The target is a DUF2249 domain-containing protein from Campylobacterota, possibly a single domain of it: MSEFTKIDLDARALEHPKPLEQAIRALRELNDENYLYMLHRKNPIPFIDLASEQGFQTLSREDETGNWHILIAKNPSVTLEELLRV

The starting binder is a nanobody (VHH): QVQLVESGGGLVQAGGSLRLSCAASGFTGIILAMAWFRRAPGKEREFVAAILVSSGSTYYADSVKGRFTISRDHAKNTVSLQMNSLRPEDTAVYYCAANVGVDADIDDPEDYFYWGQGTRVTVSA

Residues are numbered sequentially along each chain, not by an antibody scheme. The target site has a nonpolar helical surface (P19, L20, I24, I45, P46, F47, L50), with acidic E21, D49 and E53 also in helices. Target H40 lies on a strand, and target H16, P17, K42, N43 and P44 lie in loops.

All structures and outcomes here are computed predictions, and none has been confirmed by experiment. Each step makes substitutions in the best binder so far, called the reference, and they carry forward only if they improve on it.

Step 1. What does S55K/D111Q, in CDR2 and CDR3, do?

Result: It is predicted to be harmful. In the reference, S55 hydrogen-bonds to target D49 and rests against target E53, while D111 forms a salt bridge with target K42. The variant cannot be placed reliably. Lysine may be too long to reproduce serine's bonds despite its suitable charge, and glutamine removes an attraction, so either could be responsible.

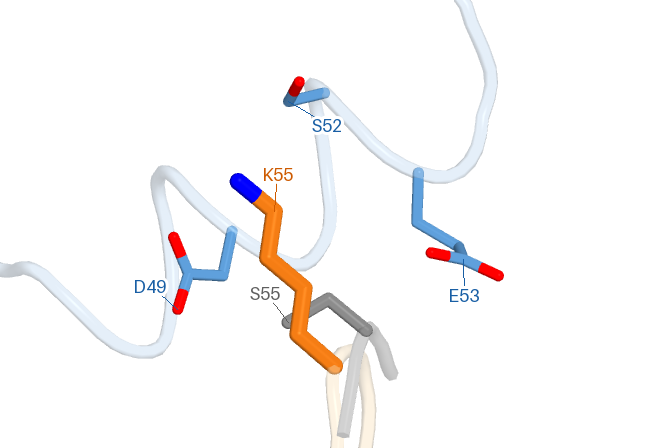
S55K near target D49, S52 and E53, with the old side chain gray, the new one orange and target residues blue. These views use one predicted model apiece and draw its polar contacts as dashes; the text follows the consensus of the predictions, so the two can differ.

Step 2. How does L52G/D105Q fare?

Result: This pair is expected to hurt. Binder L52 lies against target P46 and D49, and binder D105 against target K42, but the variant has no dependable modelled position. Glycine presumably gives up nonpolar packing on the proline ring, while glutamine removes a negative charge beside the lysine.

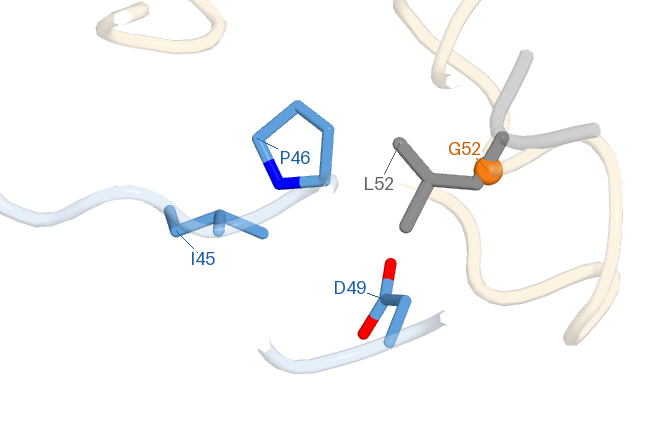
L52G beside target I45, P46 and D49.

Step 3. What follows from L32Y/S54I, in CDR1 and CDR2?

Result: The substitutions are predicted to destabilize the complex. Binder L32 covers target P46, F47 and L50, and binder S54 meets target D49 and E53. The new contacts are uncertain. Tyrosine may fit poorly on the nonpolar patch, or branched isoleucine may crowd the acidic helix face.

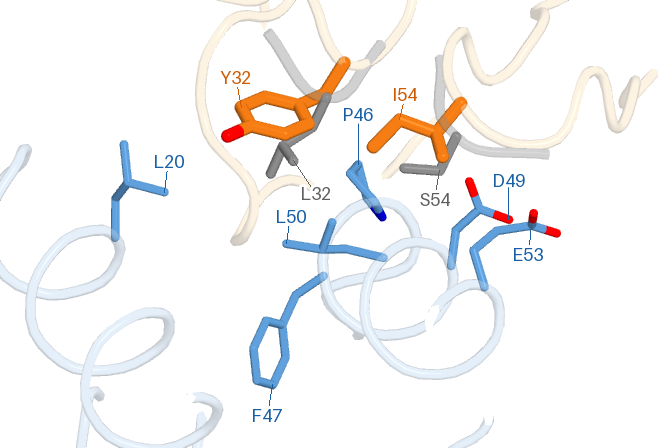
L32Y/S54I among target L20, P46, F47, D49, L50 and E53.

Step 4. What happens with S54Y/D103Y?

Result: It is predicted to be harmless but brings no clear gain, so the reference stays. Y54 keeps serine's contact with target E53 and trades target D49 for L50. In CDR3, D103 only grazes target H40 and K42, whereas Y103 settles against them. Both positions evidently have room for a ring in this setting.

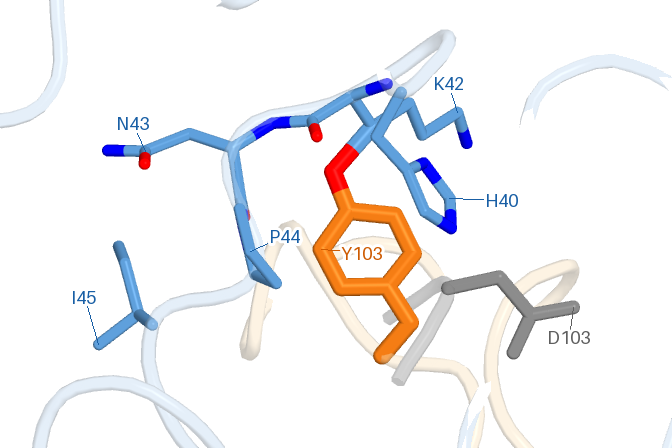
D103Y beside target H40, K42, N43, P44 and I45.

Step 5. How does A33P/S54I compare with the reference?

Result: The prediction is that it hurts. Binder A33 touches target P46 and binder S54 touches target D49 and E53, while the variant finds no convincing placement. Sharing S54I with step 3 makes isoleucine a suspect, but proline could also distort the CDR1 backbone.

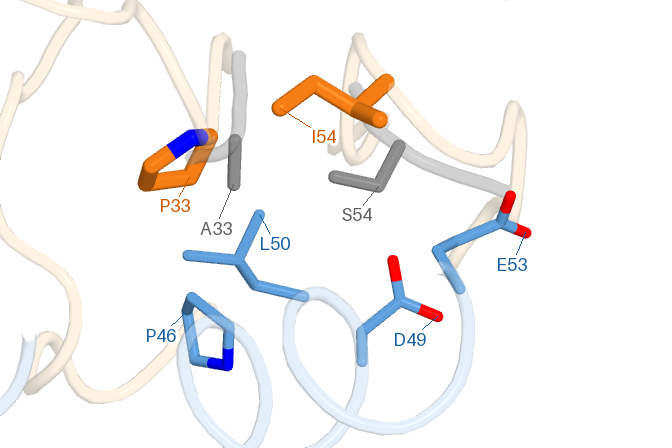
A33P/S54I near target P46, D49, L50 and E53.

Step 6. What is the effect of S54K/V100W?

Result: A less stable complex is predicted. Binder S54 faces target D49 and E53, and binder V100 just reaches target L20. Lysine looks like a natural partner for those acids, but its length or tryptophan's bulk may outweigh any attraction. The variant's structure is too uncertain to tell.

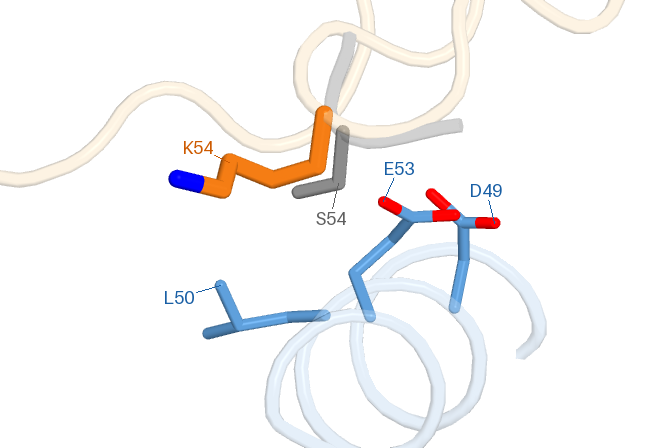
S54K near target D49, L50 and E53.

Step 7. What does I30M/L52Y/S55E/D105N do across the three CDRs?

Result: The set is predicted to be harmful. In the reference, I30 brushes target L20 and I24, L52 meets target P46 and D49, S55 bonds to target D49, and D105 touches target K42. No trustworthy arrangement emerges afterward. Repulsion between E55 and the target's acids is one plausible cause among several.

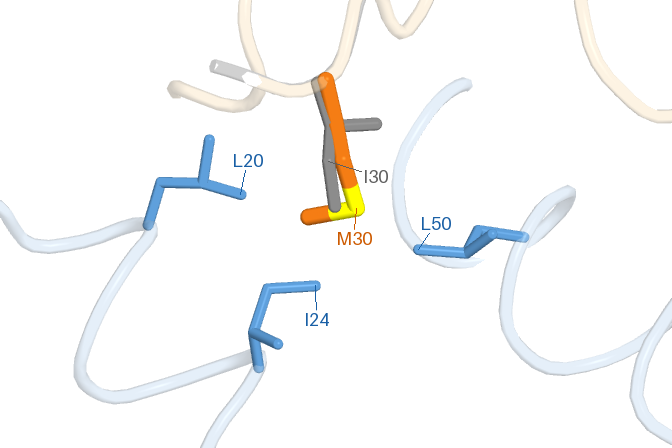
I30M near target L20, I24 and L50, with the variant laid onto the reference pose.

Step 8. How does Y59I/V102Y/D105R/I106D turn out?

Result: It is expected to hurt. Binder V102 nestles among target P19, L20 and F47, with a backbone hydrogen bond to target H40. Binder Y59 and I106 skim target I45 and P46, respectively. With no reliable new contacts, the causes are guesses: tyrosine may overfill valine's space, R105 may repel target K42, and D106 puts charge near a nonpolar ring.

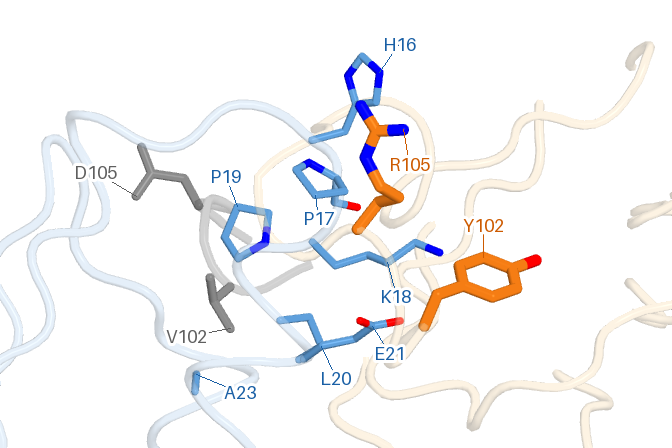
V102Y/D105R laid onto the reference pose, near target residues including H16, P19 and L20.

Step 9. What comes of S54A/V100T?

Result: The pair is predicted to be helpful and becomes the reference. A54 retains serine's contacts with target D49 and E53 and adds target L50. T100 has no steady contact, where valine grazed target L20. A small nonpolar side chain probably suits target L50, although neither substitution is tested alone.

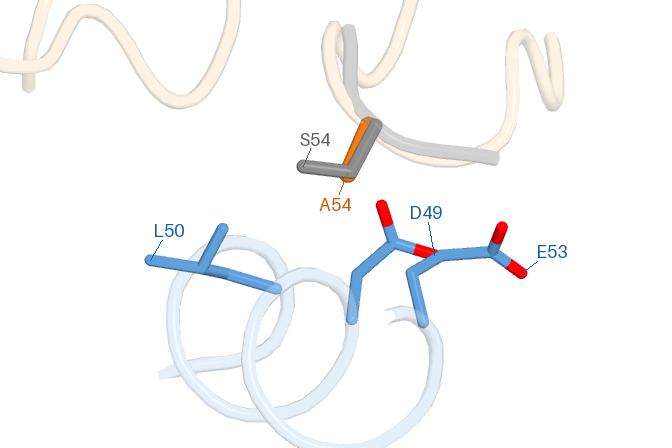
S54A beside target D49, L50 and E53.

Step 10. What does M34S/F113L, in CDR1 and CDR3, change?

Result: It is predicted to be about neutral and is not kept. Binder position 34 has no steady target contact as either residue. L113 rests on target H16 as F113 does, suggesting that this contact does not require an aromatic ring.

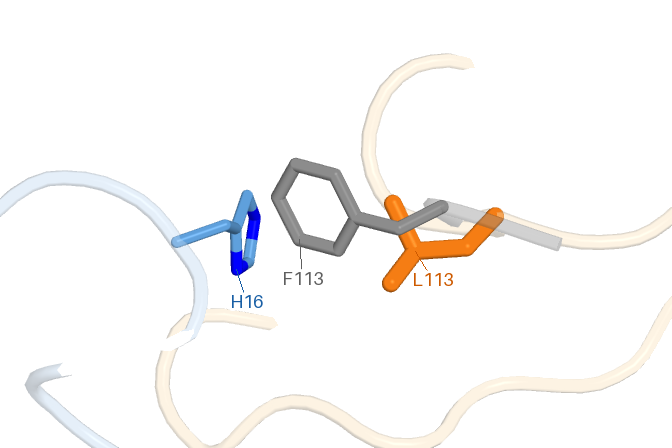
F113L beside target H16.

Step 11. How does the binder respond to G29L/V53I?

Result: These substitutions are predicted to stabilize the complex, and both carry forward. G29 has no lasting contact, but L29 reaches from CDR1 to target P17 and L20. Binder position 53 makes no steady contact before or after. Elsewhere, binder D103 gains packing and a backbone hydrogen bond with target H40, and binder Y114 hydrogen-bonds to target H16. Leucine covering more nonpolar surface is the simplest explanation, though I53 may contribute indirectly.

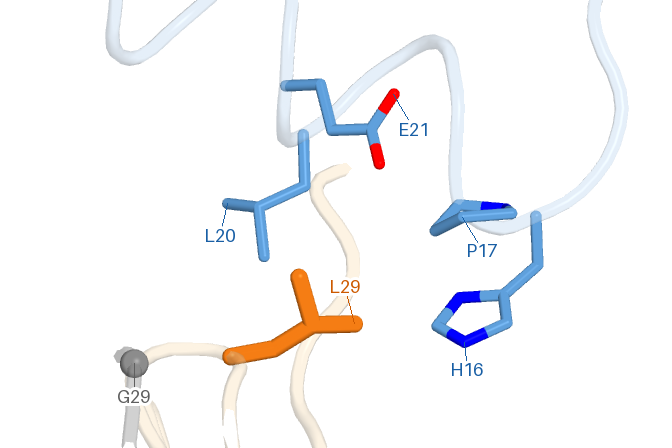
G29L near target H16, P17, L20 and E21.

Step 12. What happens with I30M/L52I/A54K/F113N?

Result: It is predicted to be very harmful. Binder I30 now lies against target L20 and L50, binder L52 and A54 line the helix bearing target D49, and binder F113 meets target H16. All are altered at once, and the variant cannot be positioned with confidence. Lysine at 54 again accompanies a loss, as in step 6, without being isolated.

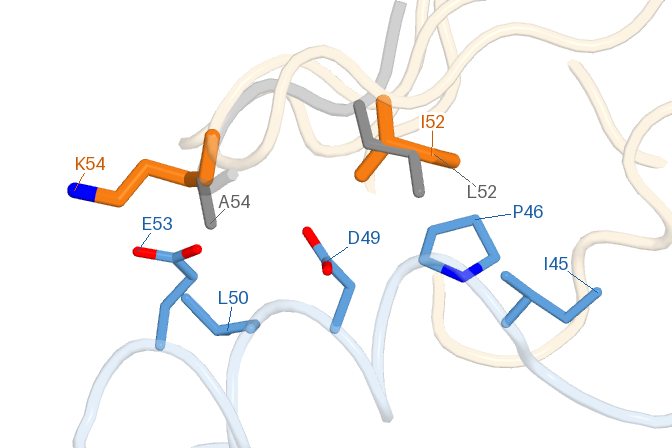
L52I/A54K beside target I45, P46, D49, L50 and E53.

Step 13. What does N99T/F113L do within CDR3?

Result: The pair is expected to hurt. T99 loses asparagine's faint touch on target P46, and L113 sits on target P17 where phenylalanine sat on target H16. The hydrogen bonds from binder D103 to target H40 and from binder Y114 to target H16 also vanish. Since F113L is tolerated in step 10, the loss may reflect N99T or the changed surroundings.

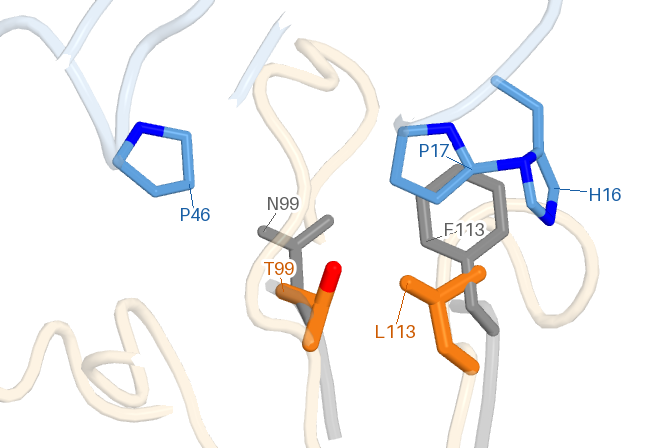
N99T/F113L near target H16, P17 and P46.

Step 14. How does I30P/N99T/G101L/A104V fare?

Result: It is expected to help, and the whole set enters the reference. P30 keeps isoleucine's contacts with target L20 and L50 and adds target I24. V104 presses on target P46, where alanine only skimmed target residues 43 to 46. L101 grazes target P46, whereas glycine grazed target H16 and L20, and T99 again has no steady contact.

The surrounding interface shifts too. Binder L32 and T100 gain target L20, and binder L29 gains target E21. Meanwhile binder L32 leaves target F47, binder A33 leaves target P46, and binder V102 loses its backbone bond to target H40. Better nonpolar coverage plausibly outweighs these losses, but no single substitution can be credited.

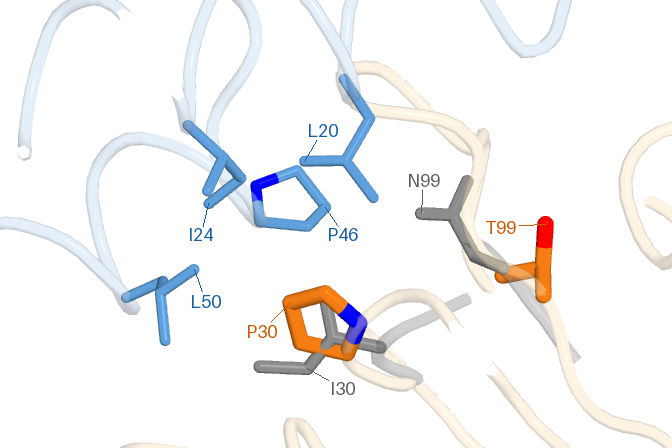
I30P/N99T near target L20, I24, P46 and L50.

Step 15. What is the effect of L29S/T100N?

Result: Strong destabilization is predicted. Binder L29 lies against target L20 and E21, whereas S29 scarcely reaches target L20. N100 keeps threonine's contact with that leucine and adds a hydrogen bond to target H16. However, binder P30, L32 and V102 lose contact with target I24, L20 and H40, respectively. The new bond apparently cannot repay the lost packing.

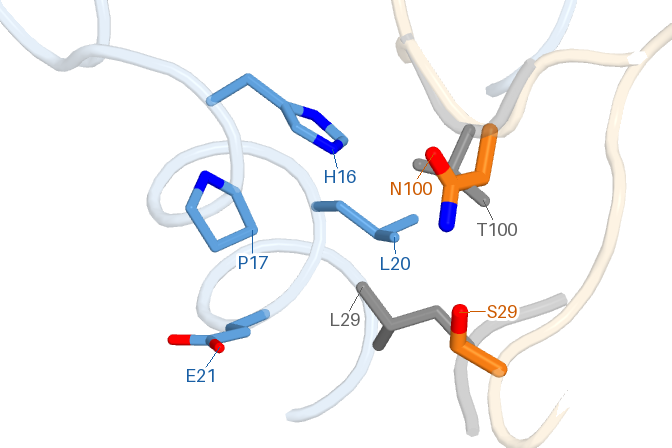
L29S/T100N near target H16, P17, L20 and E21.

Step 16. What follows from M34S/D108N?

Result: The pair is predicted to be helpful and is carried forward. Neither position touches the target steadily before or after, as the starting salt bridge from binder D108 to target K42 is already gone. The contacts do not explain this gain. M34S also appears in the neutral step 10, but with a different partner and reference, so D108N is not isolated.

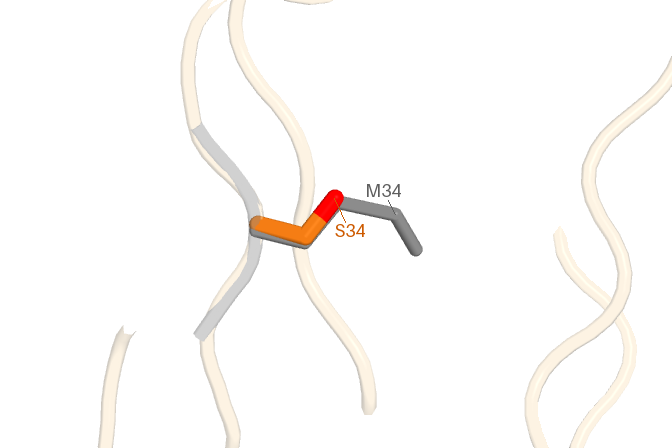
M34S, with no target residue close enough to be drawn.

Step 17. How does L101A/V102F compare with the reference?

Result: It is expected to hurt badly. Binder position 101 only brushes target H16 and P46 as either residue. F102 keeps valine's packing against target P19, L20, H40, P44 and F47 and also reaches target M38, but the backbone hydrogen bond with target F47 disappears. Binder D103 gains a hydrogen bond to target H40, while binder T100 loses target L20. The larger ring may push CDR3 out of position, which would also fit V102Y in step 8, though L101A could share the blame.

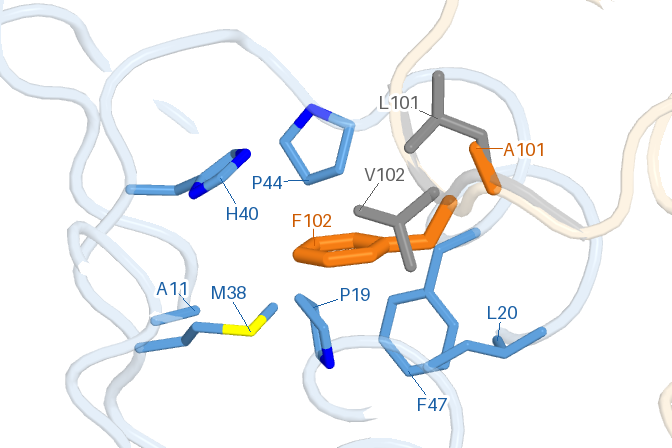
L101A/V102F among target residues including P19, L20, M38, H40, P44 and F47.

Step 18. What does D103F/F113W do?

Result: A large loss of stability is predicted. Binder D103 now rests against target H40, K42 and P44, with a backbone hydrogen bond to that lysine, and binder F113 meets target H16. The variant has no credible placement. Tyrosine at 103 is tolerated in step 4, so either the position has become more constrained or tryptophan at 113 is the difficulty.

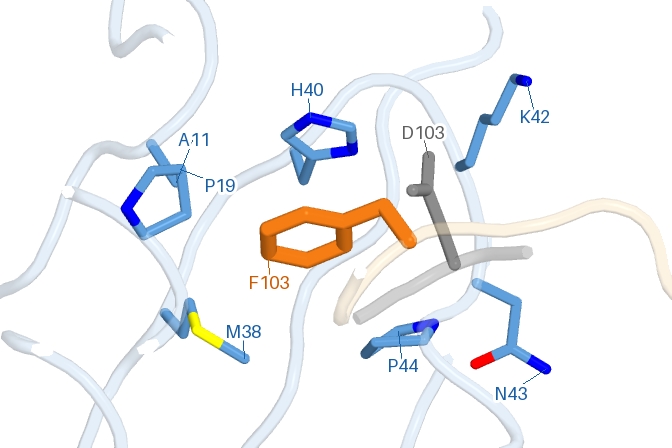
D103F near target residues including M38, H40, K42 and P44.

The best design overall is the reference from step 16: QVQLVESGGGLVQAGGSLRLSCAASGFTLPILASAWFRRAPGKEREFVAAILIASGSTYYADSVKGRFTISRDHAKNTVSLQMNSLRPEDTAVYYCAATTLVDVDIDNPEDYFYWGQGTRVTVSA

It carries G29L/I30P/M34S/V53I/S54A/N99T/V100T/G101L/A104V/D108N. It is predicted to be far better than the starting binder, with moderate confidence in its modelled interface.

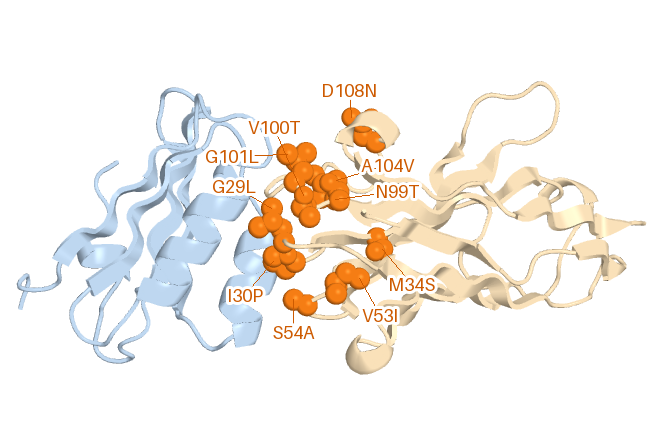
The final complex, with the target pale blue, the binder pale orange and side chains that differ from the start as orange spheres.

For this target, the predictions favor broad nonpolar coverage by side chains of modest size. In CDR1, L29, P30 and L32 gather around target L20 and extend to target I24, P46 and L50. In CDR3, V102 fits between target P19, L20 and F47, and V104 covers target P46. In CDR2, L52 and a small A54 lie along the helix, while S55 supplies hydrogen bonding to target D49.

At the polar edges, the favored design keeps acidic D103 and D105 beside target K42, with D105 forming a salt bridge. Target H16 takes a hydrogen bond from binder T100 and packing from binder F113.

Because the substitutions come in groups, the cautions are inferences. The predictions argue against an aromatic ring at binder position 102, serine in place of leucine at 29, long charged residues at 55, and lysine or isoleucine at 54, and every variant replacing L52 does worse. They favor preserving the packing around target L20 over adding a contact or hydrogen bond at its expense.